# Side-chain replacements in a minibinder against a bacterial hydroxylase domain protein

The target was an aspartyl/asparaginyl/proline hydroxylase domain-containing protein from Gammaproteobacteria.

Target sequence: MLELFEDQLVEIKEKYGHDCLKRVEDMFYPLLQQRSPLQADAKYIMPGLSTTPWLETNDFPQLQPLVTALMKSAGKIKQEMNAVMSGECEYVIDYEHYLGTQKDWKALYLFKNGQPNSAIANILPATWYIFNNELRDWHCPLLEVHFSVLQPGTVIKPHCDLWNFTLNLHFAVDIPASNCQIIVANEARNWQEGECLLFDYSYQHEAYNRSDKHRICLLMDIWHPNLSFAEREALVLIFTGIRKLFG

Starting binder sequence: MKKILEIIGKRPEEKREELIAYLEKAQKRFEEVRKRREERGDYDSSEVIVIGLEVLAKIDAEQ

This is the structural model for those sequences.
Amino acid sequence: MLELFEDQLVEIKEKYGHDCLKRVEDMFYPLLQQRSPLQADAKYIMPGLSTTPWLETNDFPQLQPLVTALMKSAGKIKQEMNAVMSGECEYVIDYEHYLGTQKDWKALYLFKNGQPNSAIANILPATWYIFNNELRDWHCPLLEVHFSVLQPGTVIKPHCDLWNFTLNLHFAVDIPASNCQIIVANEARNWQEGECLLFDYSYQHEAYNRSDKHRICLLMDIWHPNLSFAEREALVLIFTGIRKLFG
Amino acid sequence: MKKILEIIGKRPEEKREELIAYLEKAQKRFEEVRKRREERGDYDSSEVIVIGLEVLAKIDAEQ
Repeated sequence: MLELFEDQLVEIKEKYGHDCLKRVEDMFYPLLQQRSPLQADAKYIMPGLSTTPWLETNDFPQLQPLVTALMKSAGKIKQEMNAVMSGECEYVIDYEHYLGTQKDWKALYLFKNGQPNSAIANILPATWYIFNNELRDWHCPLLEVHFSVLQPGTVIKPHCDLWNFTLNLHFAVDIPASNCQIIVANEARNWQEGECLLFDYSYQHEAYNRSDKHRICLLMDIWHPNLSFAEREALVLIFTGIRKLFG
Repeated sequence: MKKILEIIGKRPEEKREELIAYLEKAQKRFEEVRKRREERGDYDSSEVIVIGLEVLAKIDAEQ
């Protein structure tokens, strides 16, 4: 597999150093991937990254500008998103998952399929500003940034996402008072309005909204903070190339 | 696809038929994705990436 990208990976190594891609290359050898049983359904596990299912944003100083911007804007984000939900908005659609579509799970995408949705600037200006500023260098261009709406009664069954070199950052926008949790590696947490949760979604995770109210979070697929710029560049190159090979 | 078949050809001979059959099965899944996208007018590259990763992970497992 790596042989498909050999020449392009050499260019990155010339720019950043001979050994800068060791973890990226090791990720493609199954014997070098150390997996928890709860990561069995993930596609790739990069060795040398954190293996804890739950992470704390306070452990990552480089994330603090983003977390602070979200917390300071919490009231505005909630107000704007509730205005969207009270009317008819063409950008609120059924959530599109790689395994199918789930109708009681709605999404509003800021970024999808390598493209920002600039129409968001007019309807969610506080979130759009953060997306283009504090989040700009953090969001993974292979993945998404979206508001996730779980309708009353929604259950998200246990599953793993693709890999451990990106993380799922949740910002809690509008949270039911009870009966609404996320579980990662069998450890449950509650969203707290105006605060973030950070987790490694290569671990088995599930969620439910068993309340009578909707649950709204901003979901951000971000780079693992311990990746180098060389590693990010190589990962984008490889997985964009996979898209081209099969697309 | 020519490049993928070249990589399969570097795997043990006893595994090549299995890998080719797996690739053919994955091509049916890509066709299903394309058909839904034509009906909706919406391209979801995440689904293509996931299927592609499954194919490449299978090939890499036989290395």

All structures, and every judgment of whether binding rose, fell or held steady, were computed rather than measured.

## The binder's loop and helix 3

In trial 1, the loop replacement D44Y and the helix 3 replacement D60L were predicted to make the binder less potent than the starting design. Binder Asp44 had only grazed target Glu96 and Asn113, and binder Asp60 had lightly contacted target Met1, Phe28 and Tyr44. The variant could not be placed reliably, which these faint contacts did not explain.

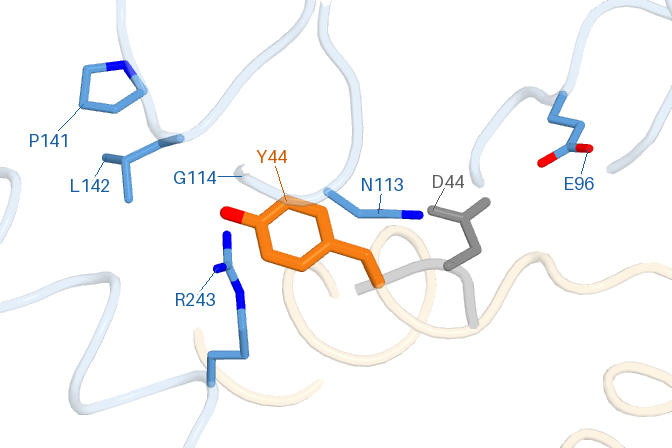
D44Y laid onto the earlier pose, with the old side chain in gray, the new one in orange, and target residues including Glu96 and Asn113 in blue. Dashes in these pictures mark polar contacts in a single prediction; the text follows the consensus of the predictions, so the two can differ.

The loop replacement Y43N, in trial 2, left the modelled binder about as sticky as the current lead, still the starting design. Binder Asn43 kept the backbone hydrogen bond to target Asn113 and also rested against that residue, suggesting that the aromatic ring was dispensable in this pose.

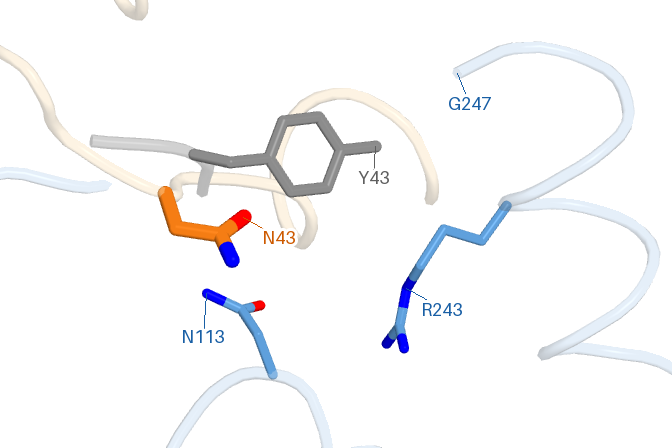
Y43N with target Asn113, Arg243 and Gly247.

Trial 3 combined D44H and S45D in the loop, and predicted affinity was essentially unchanged. Binder His44 met target Lys112 and hydrogen-bonded to target Glu144. Binder Asp45 exchanged the serine's hydrogen bonds to target Asn113 for a salt bridge with target Arg243. Gains and losses may have balanced, and the pair was not kept.

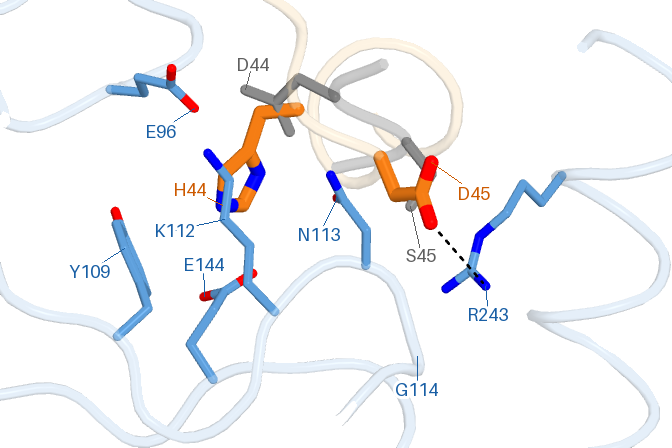
D44H and S45D among target residues including Lys112, Asn113, Glu144 and Arg243.

In trial 4, the loop replacement D42L was predicted to leave the binder about equally potent. It removed a negative charge near target Glu96, but the leucine hardly reached that residue. The repulsion had probably cost little, and the starting design remained the current lead.

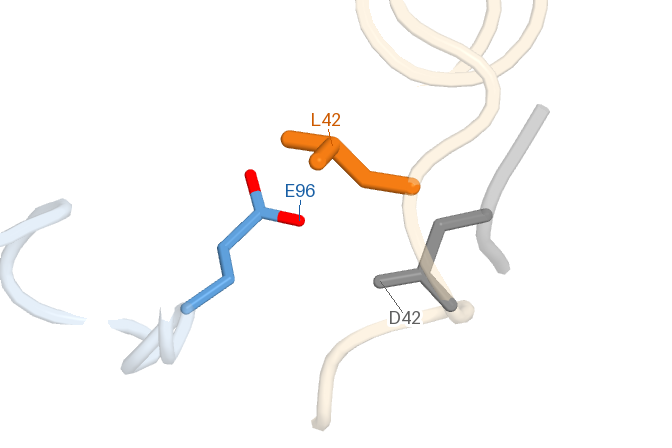
D42L near target Glu96, with the old binder laid onto the new pose.

E47R and G52I, both in helix 3, made the modelled binder less sticky in trial 5. Binder Glu47 had brushed target Tyr98, and binder Gly52 had lain just within reach of target Ile242 and Phe246. No dependable pose emerged. A branched side chain may not have fitted in the glycine's place, although neither replacement was tested alone.

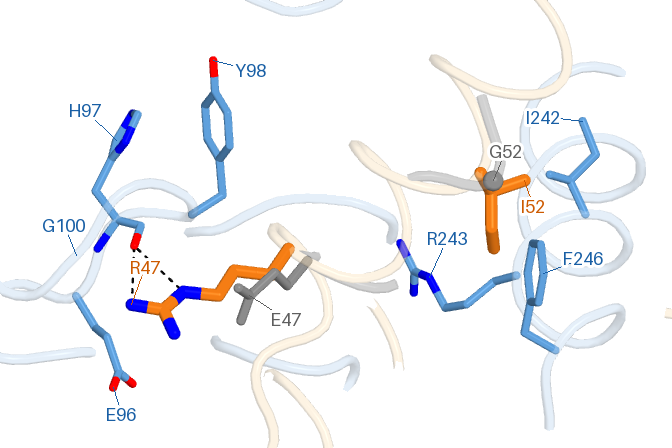
E47R and G52I with target residues including Tyr98, Ile242 and Phe246.

Trial 6 paired L53R with D60I in helix 3, and predicted affinity fell. Binder Leu53 had nestled against target Lys43, Tyr44, Trp163 and Phe239, whereas the variant's placement was uncertain. Arginine plausibly suited this largely aromatic site poorly, especially beside a lysine, but the loss of binder Asp60, shared with trial 1, could also have mattered.

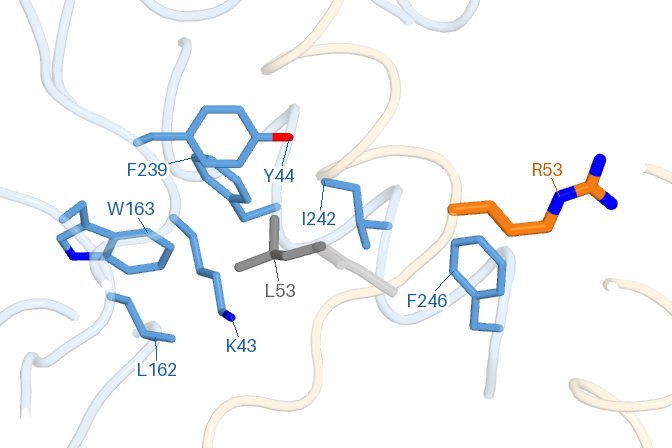
L53R laid onto the earlier pose, with target residues including Lys43, Tyr44, Trp163 and Phe239.

In trial 7, A57I in helix 3 was predicted to make the binder far more potent. The alanine had scarcely reached target Tyr44, while isoleucine lay against target Phe28, Tyr29 and Tyr44, probably covering this aromatic patch more fully.

The pose also shifted. Binder Ile4, Val48 and Ile49 gained contacts with target Leu4, Gly247 and Phe239, respectively. The binder's loop lost its backbone hydrogen bonds to target Asn113, and binder Asp42 moved away from the like charge of target Glu96. This variant became the current lead.

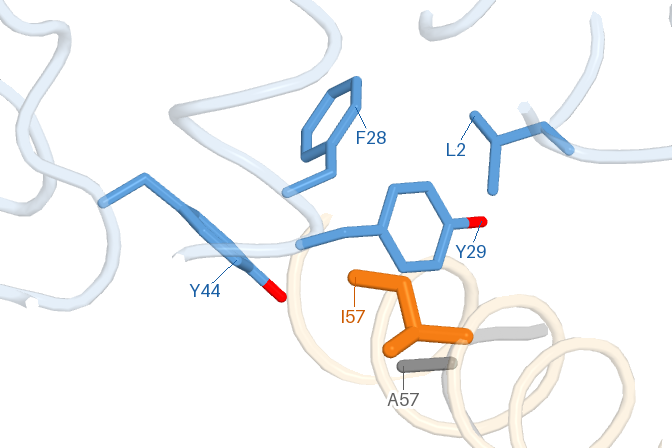
A57I with target Leu2, Phe28, Tyr29 and Tyr44, the old binder laid onto the new pose.

## Helix 2 and the surface around target Arg243 and Phe246

R36K in helix 2, in trial 8, left the modelled binder about as sticky as the current lead. Neither side chain made a lasting contact with the target, and the positive charge was conserved. The replacement was not carried forward.

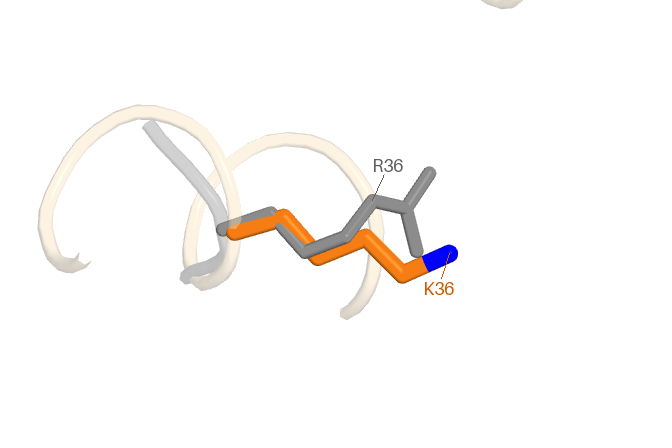
R36K, with no target residue near enough to be drawn.

Trial 9 combined Y43H in the loop with I49W in helix 3, and predicted affinity was lowered. Binder His43 lost the tyrosine's faint contacts with target Lys112 and Asn113. Binder Trp49 met target Trp163, Phe239 and Arg243, as isoleucine had, but the pose moved, perhaps to accommodate the larger ring. Binder Asp42 and Asp44 approached the like charge of target Glu96, and binder Lys10 lost its salt bridge to target Glu3. A new bridge from binder Glu54 to target Lys43 apparently did not compensate.

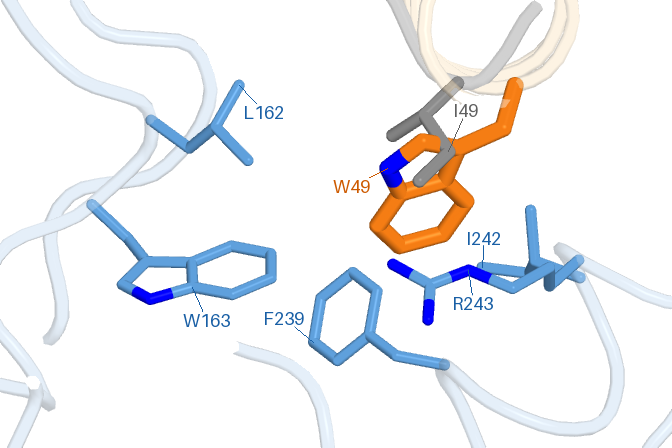
I49W with target residues including Trp163, Phe239 and Arg243, the old binder laid onto the new pose.

In trial 10, F30L in helix 2 and S45D in the loop were predicted to make the binder more potent. Binder Leu30 preserved the contact with target Phe246. Binder Asp45 formed a salt bridge with target Arg243, which the serine had only skimmed. Nearby, target Leu162 exchanged contact with binder Val50 for contact with binder Ser46 and Ile49. This trial alone could not divide the credit, and both replacements joined A57I in the current lead.

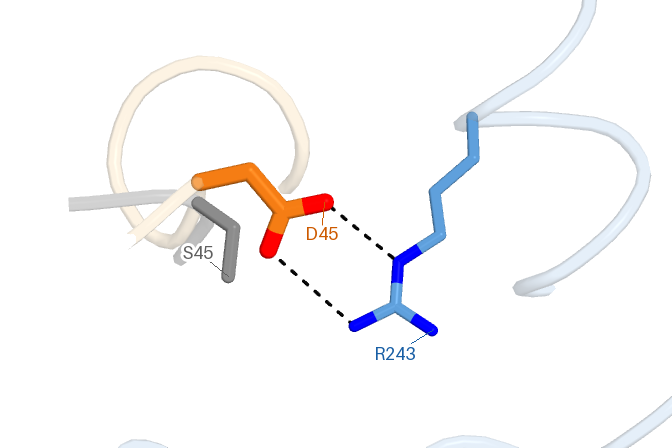
S45D beside target Arg243, with the old binder laid onto the new pose.

D44I in the loop and L53F in helix 3 made the modelled binder far less sticky in trial 11. Binder Asp44 had rested on target Tyr98, and binder Leu53 had by then settled among target Leu2, Phe28, Tyr44 and Ile242. The variant had no reliable pose. Phenylalanine may have been too bulky for that pocket, though the loop replacement could also have been responsible.

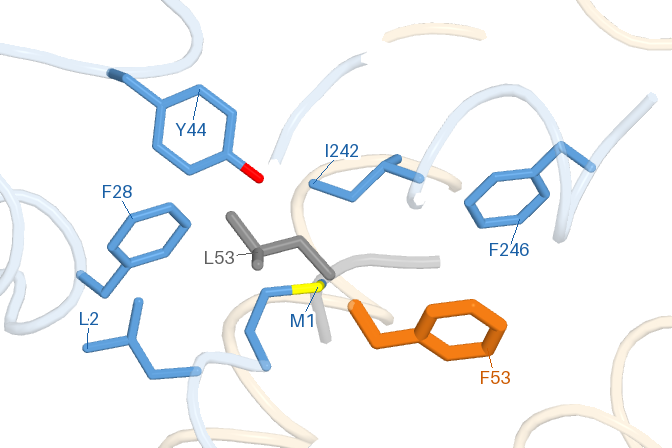
L53F with target residues including Leu2, Phe28, Tyr44 and Ile242.

Trial 12 restored the original helix 2 residue through L30F, and predicted affinity dropped. Because binder Asp45 remained, this comparison isolated a benefit of binder Leu30. Both leucine and phenylalanine touched target Phe246, so the contacts did not explain the preference.

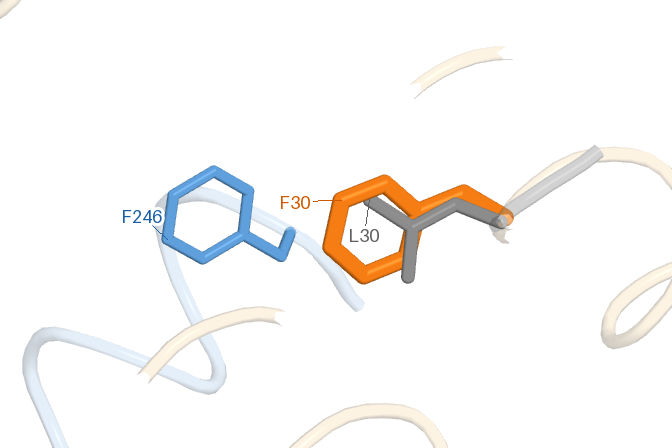
L30F beside target Phe246.

In trial 13, Q27M and L30F, both in helix 2, were predicted to make the binder less potent. Binder Met27 reached target Phe246, whereas the glutamine had lacked a stable partner. Binder Phe30 also touched that ring, but binder Val55 and Leu56 lost it. Helix 2 may have gained contact at the expense of helix 3, although L30F had already been unfavorable alone.

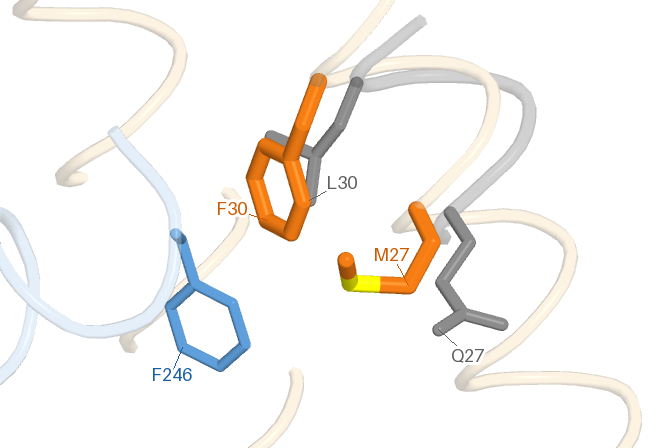
Q27M and L30F around target Phe246.

## Helices 1 and 3 against the target's loops

L56V and D60V in helix 3 made the modelled binder far less sticky in trial 14. Binder Leu56 had lain against target Leu4, Phe5 and Phe246. Binder Asp60, peripheral at the start, had come to hydrogen-bond with target Tyr29 and the backbone of target Leu2 and Glu3, despite the latter's negative charge. The variant could not be positioned with confidence. Valine has less reach than leucine and no side-chain hydrogen bonding, so either replacement could have contributed.

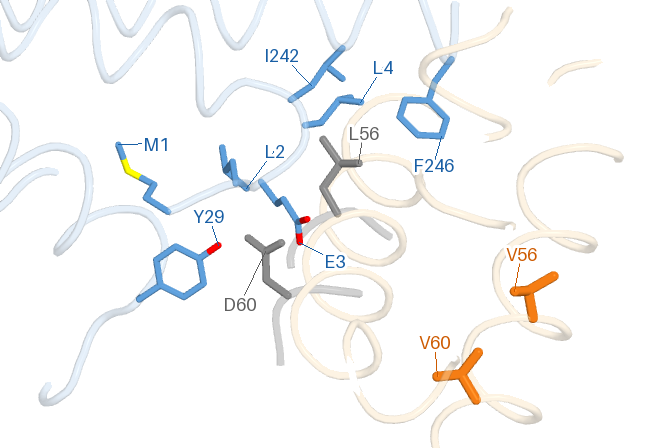
L56V and D60V laid onto the earlier pose, with target residues including Leu2, Glu3, Leu4, Tyr29 and Phe246.

Trial 15 paired K3E in helix 1 with V50D in helix 3, and predicted affinity declined. Binder Lys3 had leaned on target Leu4, which the glutamate only brushed. Binder Val50 had contacted target Lys43 and Tyr44, and the aspartate made a salt bridge to the first and a hydrogen bond to the second. These bonds may not have repaid the cost of stripping water from a carboxylate, or the looser helix 1 contact may have mattered more.

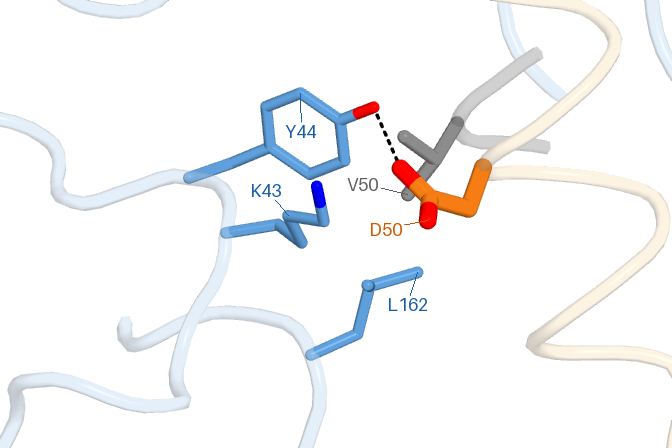
V50D with target Lys43, Tyr44 and Leu162.

In trial 16, S46Y at the start of helix 3 was predicted to make the binder far less potent. The serine had contacted target Leu162. Tyrosine additionally reached target Tyr98 and Leu143 and hydrogen-bonded to target Asp161. However, binder Ile49, Val50 and Ile57 lost target Leu162, Tyr44 and Tyr29, respectively, while binder Asp42 and Asp44 neared target Glu96 and Glu144. The large ring appeared to gain local contacts by disturbing the wider fit and bringing like charges together.

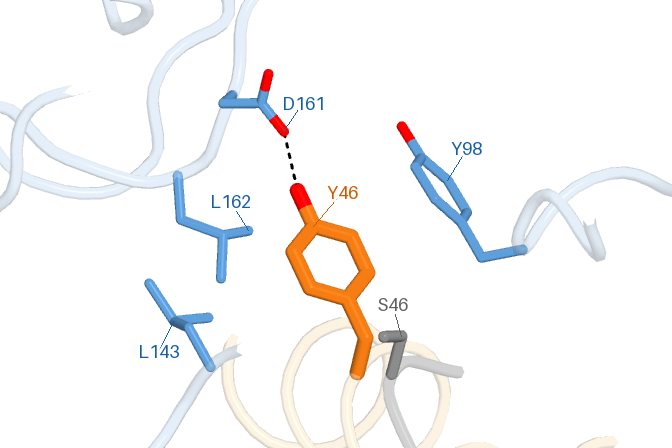
S46Y with target Tyr98, Leu143, Asp161 and Leu162, the old binder laid onto the new pose.

## The whole interface

The best design overall came from trial 10. It carried F30L, S45D and A57I and was predicted to bind far better than the start, with a confidently modelled interface.

Final binder sequence: MKKILEIIGKRPEEKREELIAYLEKAQKRLEEVRKRREERGDYDDSEVIVIGLEVLIKIDAEQ

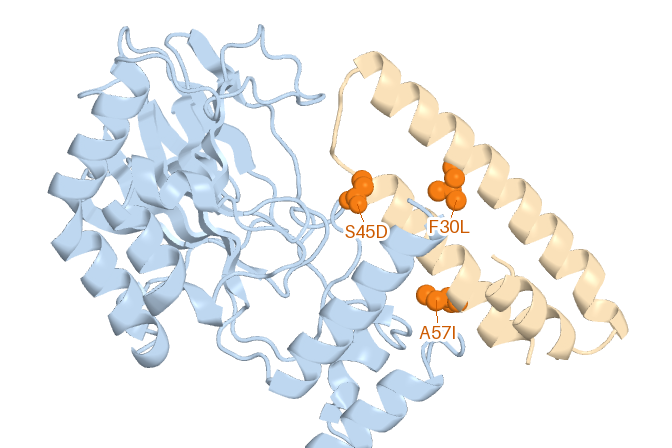
The final complex, with the target in pale blue, the binder in pale orange and side chains that differ from the start as orange spheres.

For this target, the predictions favored an interface built mainly from medium-sized aliphatic side chains. The clearest preferences were binder Ile57 against target Tyr29 and binder Leu30 against target Phe246. Binder Val48, Ile49, Val50, Leu53, Val55 and Leu56 completed the hydrophobic face of helix 3, and binder Ile4 and Ile7 covered target Leu4.

Around that face, the favored design had polar partners whose individual contributions were not isolated. Binder Asp45 paired with target Arg243, binder Lys10 and Arg11 paired with target Glu3, and binder Asp60 hydrogen-bonded to the target's N-terminal backbone and Tyr29.

The predictions disfavored tyrosine at binder position 46 and phenylalanine at 30. Paired replacements also argued, less directly, against added bulk at binder positions 49, 52 and 53, charge at 50 and 53, a shorter side chain at 56 and a hydrophobic one at 60.